Changing a nanobody against a DUF3892 domain-containing protein

The target, a DUF3892 domain-containing protein from the unclassified Parcubacteria group: MAVRITEIAPKITPRPENVVVAHSSIQNFKWVNEQTLQTGVSSLPVMFDWIVNKKGQAFVKIGNNLPVPVFGTVAPTGQQYLRCLRNSSWSDELLELPLIIS

The starting nanobody, or binder: QVKLEESGGGLVQAGGSLRLSCAASERLDDFDELAWFRQAPGAEREFVAVIFVSSDITYYADSVKGRFTISRDNAKVTVYLQMNNLKREDTAVYFCAVIRFDRGVLHPSVDYYWGQGTQVTVSS

Modelled complex:
């Protein structure tokens, strides 16, 4: 099963100056199942567990490039988060996604 | 070590068709993605097509969508690229790639294994 992540959100309390400026601040992910076209929103712990422990496939698609896989990793503080890996390097495609419209 | 051997390239007139083959030394189901890339003289290597192994979902670069089809045959351990309605701008060396993910949280990686490439030349 593969999902394309299409939108992101920080914590639920948005303010005018609230932007997602770091991967570790993304708390929610909107996705589409590429086989069924079903959509959903999942929290960071749910997505992290699915990608890391259940070998779920998640991607971001930007323009005409190869879709970029999303992996789980940990910050030096021990915080778990998701990030894209492009050309053997961490990359910022998740931060380019639009915010979830509530 | 994974070895890939592309074949099927050559000279073709614009509007023509070619089918590229890529024989792999390991089972296709051992990879996460199977892909074709191409590189024209003086340009960077660019994405053409990909199959996601677990789902068989495919993606194409916009420049080839509707004209090219990626497919595979697990029994022959071969990845294909059917190229129809070829244009002069499709002239390039075409590379097969197989891609394996390592999902370890400390050091995740995306490992690419490349063929040597096959030349496709489209004449007007």
């Amino acid at each position: 099963m593969a999902v394309r992540i299409t939108e992101i959100a920080p914590k639920i309390t948005p303010r005018p100056e609230n932007v997602v400026v770091a991967h570790s601040s993304i708390q929610n992910f909107k996705w589409v199942n590429e086989q069924t076209l079903q959509t959903g929103v999942s929290s960071l712990p749910v997505m992290f567990d699915w990608i890391v422990n259940k070998k779920g496939q998640a991607f971001v698609k930007i323009g005409n490039n190869l879709p970029v896989p999303v992996f789980g990793t940990v910050a030096p503080t021990g915080q778990q988060y998701l990030r894209c890996l492009r050309n053997s390097s961490w990359s910022d495609e998740l931060l380019e996604l639009p915010l979830i419209i509530s | 070590q994974v070895k890939l051997e592309e074949s099927g390239g050559g000279l073709v007139q614009a509007g023509g068709s070619l089918r590229l083959s890529c024989a792999a030394s390991e089972r296709l189901d051992d990879f996460d993605e199977l892909a074709w890339f191409r590189q024209a003289p003086g340009a960077e290597r660019e994405f053409v097509a990909v199959i996601f192994v677990s789902s068989d979902i495919t993606y194409y670069a916009d420049s080839v969508k509707g004209r090219f089809t990626i497919s595979r045959d697990n029994a022959k351990v071969t990845v294909y690229l059917q190229m129809n309605n070829l244009k002069r701008e499709d002239t390039a060396v075409y590379f097969c790639a197989v891609i394996r993910f390592d999902r370890g949280v400390l050091h995740p990686s995306v490992d690419y294994y490349w063929g040597q490439g096959t030349q496709v030349t489209v004449s007007s």

The site spans helix, strand and loop. On the target, Phe59, Leu66, Pro67, Pro69 and Phe71 form a nonpolar stretch, flanked by Phe48, Val52, Val74, Leu85 and Trp90 and bordered by polar residues such as Glu34, Gln57 and Ser88. The starting binder meets it with its CDR2 and CDR3 loops and part of its framework.

Every structure here is predicted, and each verdict on binding comes from computation rather than measurement. Numbering runs sequentially along each chain, without an antibody scheme. All changes are in the binder, and each variant is compared with the parent sequence, the best design so far.

1. What does S54G/V105I do? In CDR2, Ser54 hydrogen-bonds to target Gln57. In CDR3, Val105 rests against target Phe48, Val52 and Thr73, with a backbone hydrogen bond to Thr73. The variant is expected to be a stronger binder and becomes the parent sequence. Ile105 keeps those contacts and adds target Gly72 and Val74. Gly54 has no steady partner, but binder Val53 and Ser55 now bond to Gln57. Either the extra nonpolar bulk or a more flexible CDR2 could be responsible.

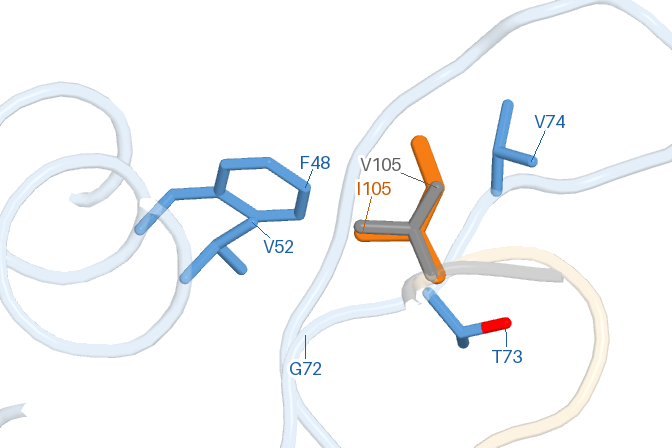
V105I beside target Phe48, Val52, Gly72, Thr73 and Val74, with the old side chain gray, the new one orange and target residues blue. Each close-up shows one of several predicted models, with close polar atoms joined by dashes; the text counts only contacts that most of the models share.

2. How does D32E/V50F/S109D/Y112Q fare? Binder Val50 and Tyr112 both lean on target Leu66, while Asp32 grazes target Gln57 and Ser109 brushes target Phe71 and Leu85. A much weaker binder is expected, and no reliable pose emerges. Crowding at position 50, charge near a nonpolar surface and the lost tyrosine ring are all possible causes.

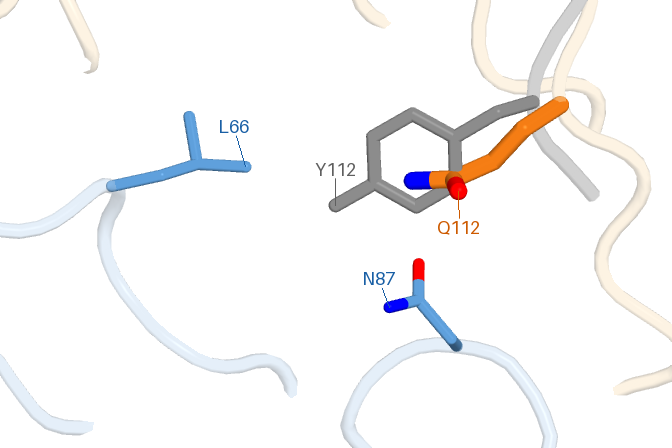
Y112Q with target Leu66 and Asn87, the variant laid onto the parent's pose.

3. What follows from F52Y/Y59T/P108D/Y112W? Binder Phe52 and Tyr59 both touch target Phe59 and Pro67, and Tyr59 also meets target Lys61 and hydrogen-bonds to Glu34. Binder Pro108 lies against target Phe71 and Trp90, and Tyr112 against Leu66. This variant is expected to bind far more weakly, and its placement is uncertain. Aspartate seems a poor match for aromatic rings, but no single change can be blamed.

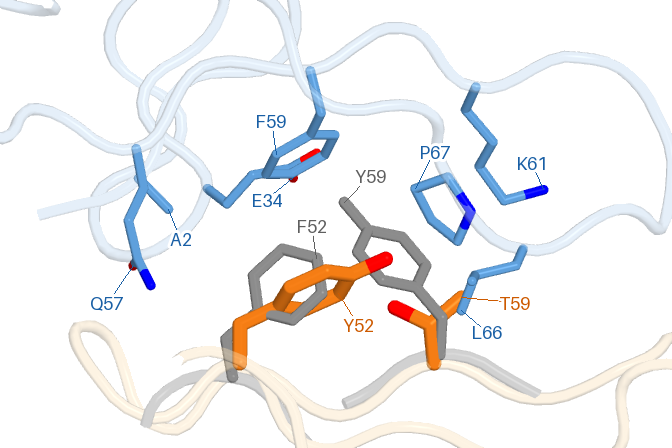
F52Y/Y59T laid onto the parent's pose, with target Ala2, Glu34, Gln57, Phe59, Lys61, Leu66 and Pro67.

4. What happens with Y112S alone? The tyrosine, in CDR3, covers target Leu66. The variant is expected to be a weaker binder. Ser112 makes no lasting contact, although binder Phe52 picks up target Gln57. Serine is probably too short and polar to shield the leucine as a ring does.

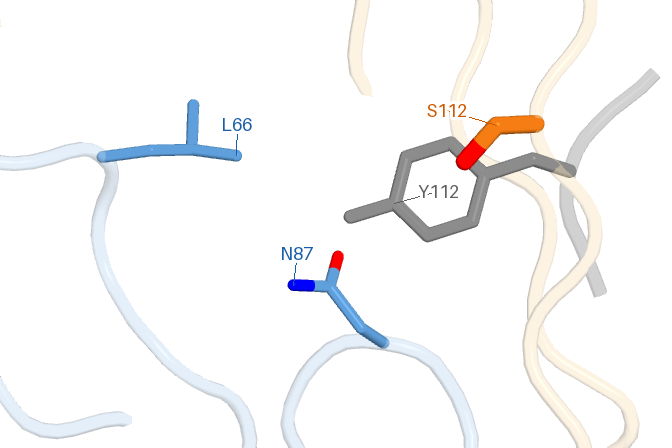
Y112S near target Leu66 and Asn87.

5. What is the effect of E33W? Glu33, in CDR1, only skims target Leu66. A stronger binder is expected, and the change is carried forward. Trp33 spreads over target Phe59, Leu66, Pro67, Val68 and Pro69 and hydrogen-bonds to Gln57. Binder Phe37 gains target Leu66 and Val50 gains Pro67, while the Val53 and Ser55 bonds to Gln57 and the Ile105 contact with Gly72 disappear. A broad ring likely suits this nonpolar stretch better than a carboxylate.

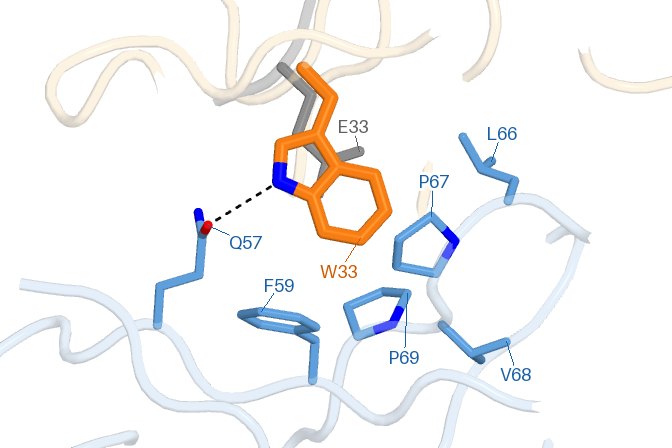
E33W among target Gln57, Phe59, Leu66, Pro67, Val68 and Pro69.

6. What comes of D56G? Asp56, in CDR2, has no consistent contact with the target. Expected binding is about the same, and the parent sequence stays. Gly56 makes no steady contact either, so this side chain seems to contribute little.

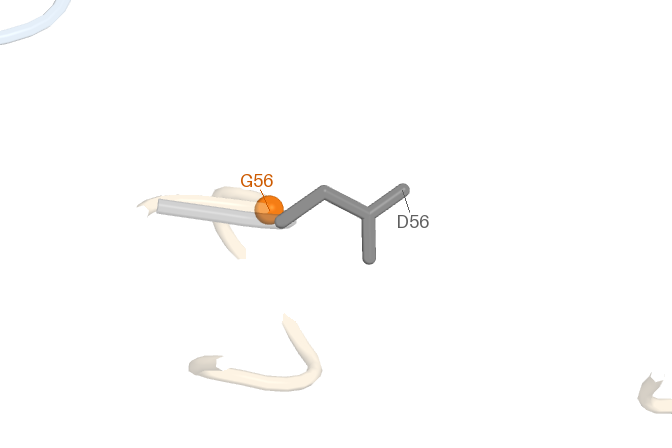
D56G, with no target residue close enough to draw.

7. How does W33Q/F101V compare? Trp33 covers the nonpolar stretch and bonds to target Gln57, while Phe101, in CDR3, touches target Pro69 and Phe71. The pair is expected to make a much weaker binder. Gln33 only brushes target Leu66, Pro67 and Pro69, and Val101 retains just Phe71. Binder Ile105 loses its bond to target Thr73, although Val110 gains a backbone bond to Ser88 and Tyr112 reaches Asn87. Removing both rings probably leaves Pro69 and its neighbors poorly covered.

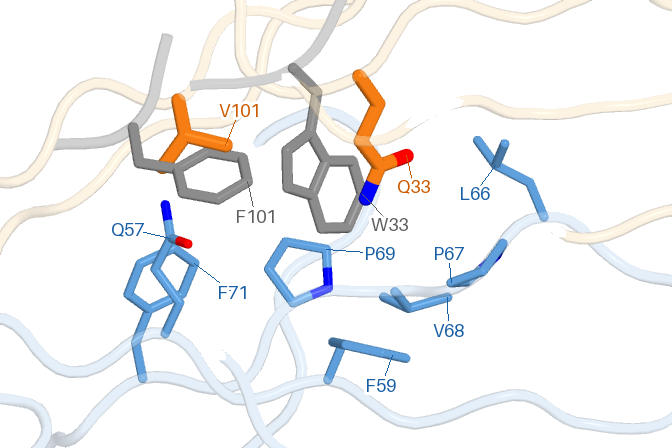
W33Q/F101V with target Gln57, Phe59, Leu66, Pro67, Val68, Pro69 and Phe71.

8. What does L34M/I105V do? Leu34, in CDR1, has no regular target partner, while Ile105 touches target Phe48 and Val52 and bonds to Thr73 through its backbone. Little difference in binding is expected, so neither change is kept. Met34 also lacks a partner, and Val105 holds Val52 and Thr73. Binder Phe31 gains target Lys55 and Gln57, and Ile99 gains Leu66, but Trp33 loses Val68 and its Gln57 bond. These shifts may cancel out.

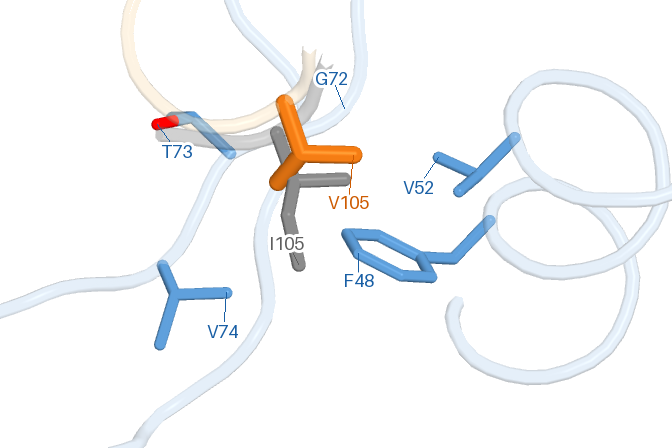
I105V, from the paired changes, near target Phe48, Val52, Gly72, Thr73 and Val74.

9. And I105V by itself? The isoleucine again starts against target Phe48 and Val52, bonded to Thr73. The variant is expected to bind about as well as the parent sequence, which stays. Val105 gives up Phe48 but keeps Val52 and the backbone bond, and binder Tyr112 adds target Asn87. Isoleucine's extra carbon appears dispensable here, which cautions against crediting it for the first variant's gain.

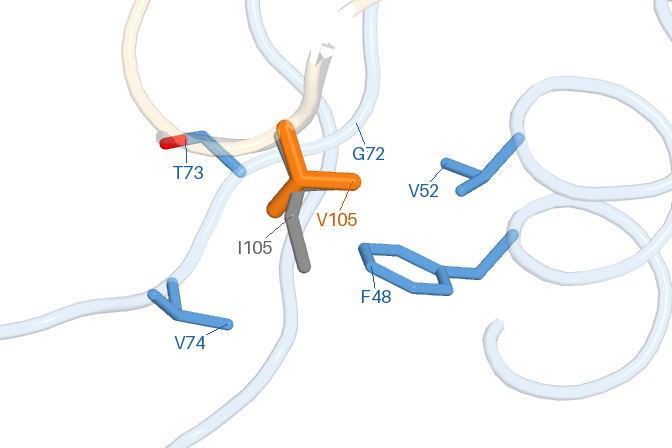
I105V alone, with target Phe48, Val52, Gly72, Thr73 and Val74.

10. What about F101V/I105V? Phe101 sits against target Pro69 and Phe71, and Ile105 against Phe48 and Val52 with its bond to Thr73. Here a far weaker binder is expected. Val101 keeps only Phe71 and Val105 only Val52, while binder Trp33 loses target Phe59 and its Gln57 bond. Since I105V alone is neutral, F101V is the likely cause in this setting, perhaps because the ring steadies neighboring contacts.

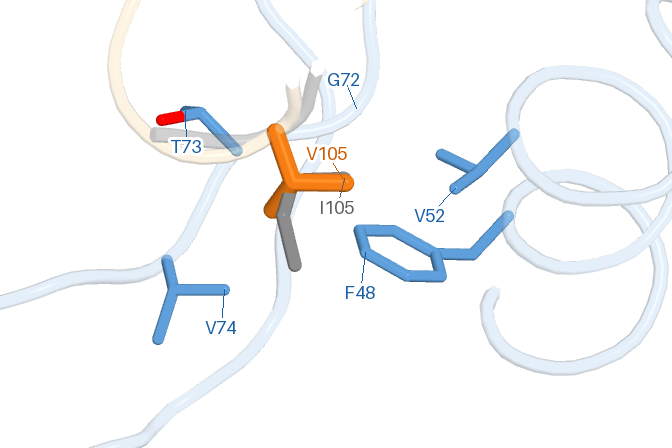
I105V, in the variant with F101V, beside target Phe48, Val52, Gly72, Thr73 and Val74.

11. Where does F52Y/I99M/L106G/P108A lead? Binder Phe52 contacts target Phe59 and Pro67, and Pro108 contacts Phe71 and Trp90. In CDR3, Ile99 grazes target Leu66 and Leu106 has no steady partner. The variant is expected to be much weaker as a binder, and no dependable pose is found. Like variant 3, it adds a hydroxyl at 52 and removes Pro108, making both suspects without isolating either.

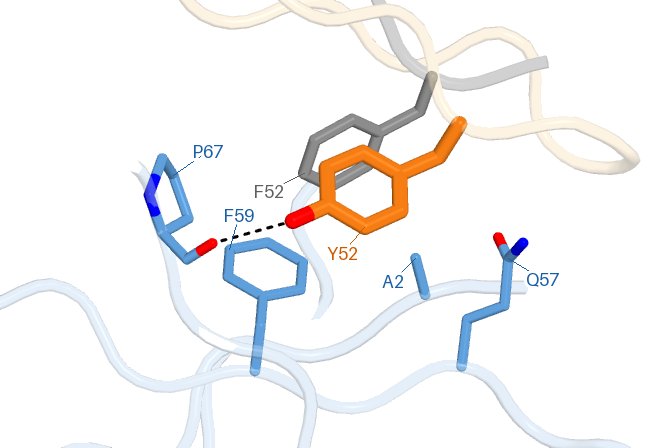
F52Y with target Ala2, Gln57, Phe59 and Pro67.

12. What results from L34M/F101V/R103M/I105V? Leu34 has no steady contact, Phe101 touches target Pro69 and Phe71, Arg103 in CDR3 lies against Phe71, and Ile105 meets Phe48, Val52 and Thr73. The combination is expected to be a stronger binder and becomes the parent sequence. Met103 touches target Lys55 and Phe71, Val101 keeps Phe71, Val105 just grazes Val52, and Met34 still has no partner. Binder Leu106 moves onto target Val52, Ile99 gains Leu66, and Phe31 replaces Trp33 in bonding to Gln57. Uncharged methionine may sit beside Lys55 more comfortably than arginine, offsetting F101V, but R103M is never tested alone.

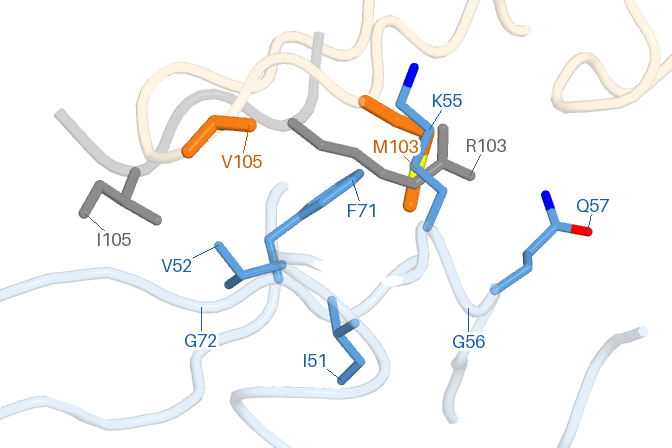
R103M/I105V among target Ile51, Val52, Lys55, Gly56, Gln57, Phe71 and Gly72.

13. How does L106K fare? In the new parent sequence, Leu106 nestles against target Phe48, Val52 and Val74. A much weaker binder is expected. Lys106 holds no steady contact, probably because burying a charge in this nonpolar patch is too costly.

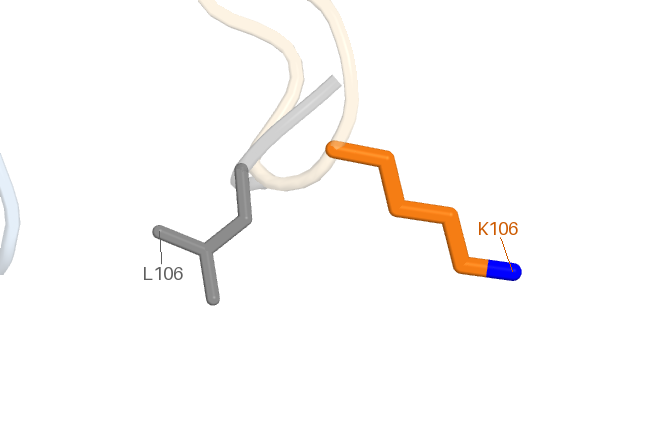
L106K, the parent laid onto the variant's pose, with no target residue near enough to draw.

14. What is the effect of F52G? The ring of binder Phe52 rests on target Phe59 and Pro67. Expected binding becomes far weaker, and the variant has no trustworthy pose. Glycine presumably leaves a gap and may also loosen CDR2.

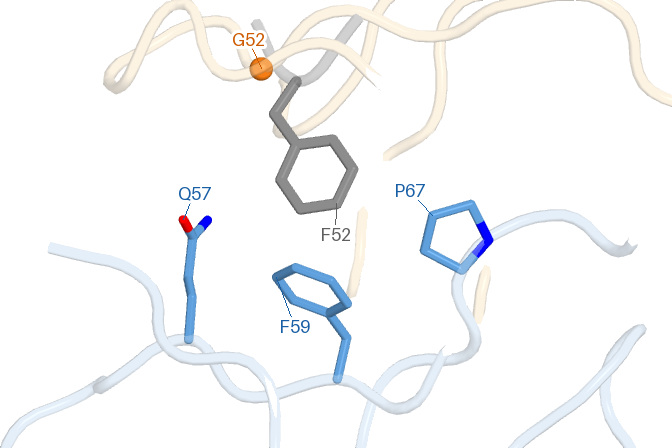
F52G beside target Gln57, Phe59 and Pro67.

15. What happens with D30E/L106R? Asp30, in CDR1, lightly touches target Gln57, and Leu106 occupies the patch of Phe48, Val52 and Val74. This is expected to be a far weaker binder. Neither new residue keeps a steady contact. Binder Val101 gains target Pro69, but Pro108 loses Leu85, and the backbone bonds from Phe31 to Gln57 and Val110 to Ser88 vanish. The echo of L106K points to charge at 106, though D30E may contribute.

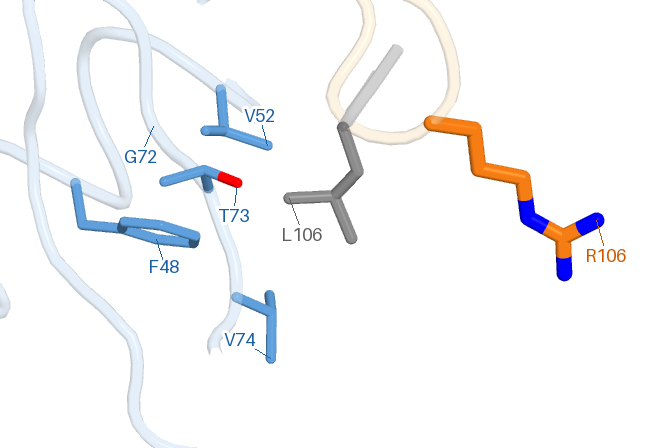
L106R near target Phe48, Val52, Gly72, Thr73 and Val74.

16. What does S55Q/Y59Q/M103A/V110N do? Binder Ser55 touches target Gln35, and Tyr59 bonds to Glu34 while contacting Phe59, Lys61 and Pro67. Binder Met103 meets target Lys55 and Phe71, and Val110 lies against Pro69, Phe71 and Leu85, with backbone bonds to Ser88. Binding is expected to be much weaker, with no credible pose. Lost nonpolar surface is a plausible reason, but the changes cannot be separated.

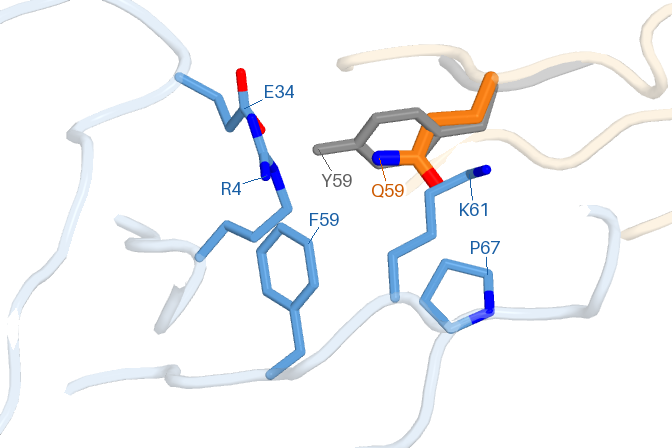
Y59Q laid onto the parent's pose, with target Arg4, Glu34, Phe59, Lys61 and Pro67.

17. How does P108L/Y112H compare? Binder Pro108 fits against target Phe71, Leu85 and Trp90, and Tyr112 spans Leu66 and Asn87. The variant is expected to be a weaker binder. Leu108 keeps the same partners, whereas His112 forms a backbone bond to Asn87 but leaves Leu66. Binder Leu106 loses target Val52 and Val74, and Phe31 adds contact with Gln57. Uncovering Leu66, as with Y112S, or losing proline's rigidity could explain the decline.

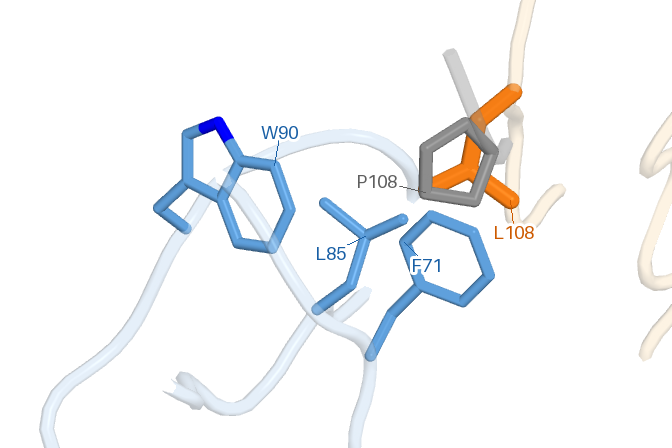
P108L against target Phe71, Leu85 and Trp90.

The best design overall is variant 12: QVKLEESGGGLVQAGGSLRLSCAASERLDDFDWMAWFRQAPGAEREFVAVIFVGSDITYYADSVKGRFTISRDNAKVTVYLQMNNLKREDTAVYFCAVIRVDMGVLHPSVDYYWGQGTQVTVSS

It carries E33W/L34M/S54G/F101V/R103M, with position 105 back at valine. It is expected to be a much stronger binder than the starting design, and its interface is predicted with confidence.

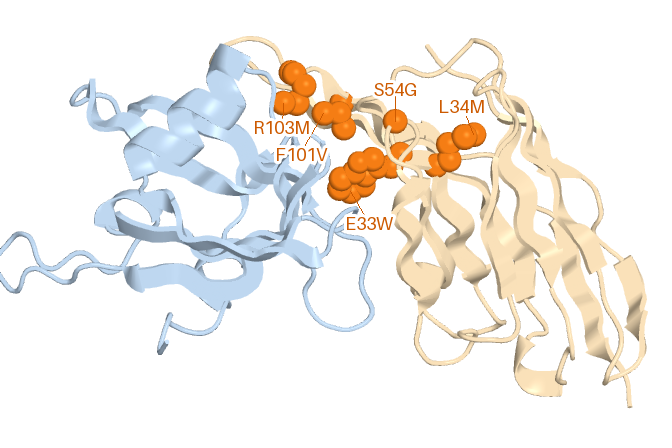
The whole final complex, target pale blue and binder pale orange, with side chains that differ from the start as orange spheres.

For this target, the predictions favor broad nonpolar cover. Single changes support tryptophan at binder position 33, over target Phe59 and Pro67 through Pro69; phenylalanine at 52, on Phe59 and Pro67; leucine at 106, against Phe48, Val52 and Val74; and tyrosine at 112, over Leu66.

Binder Tyr59, Pro108 and Val110 also look worth keeping, though they change only in groups. Tyr59 offers a ring and a hydrogen bond to target Glu34, while the other two put compact nonpolar side chains against Phe71 and Leu85. Binder position 56 tolerates glycine, and 105 can take valine or isoleucine.

The predictions argue against positive charge at 106, against stripping the rings from 52 or 112, and against shrinking Phe101 while Arg103 remains. Valine at 101 is favored only in the combination that includes Met103, so these CDR3 positions are best judged together.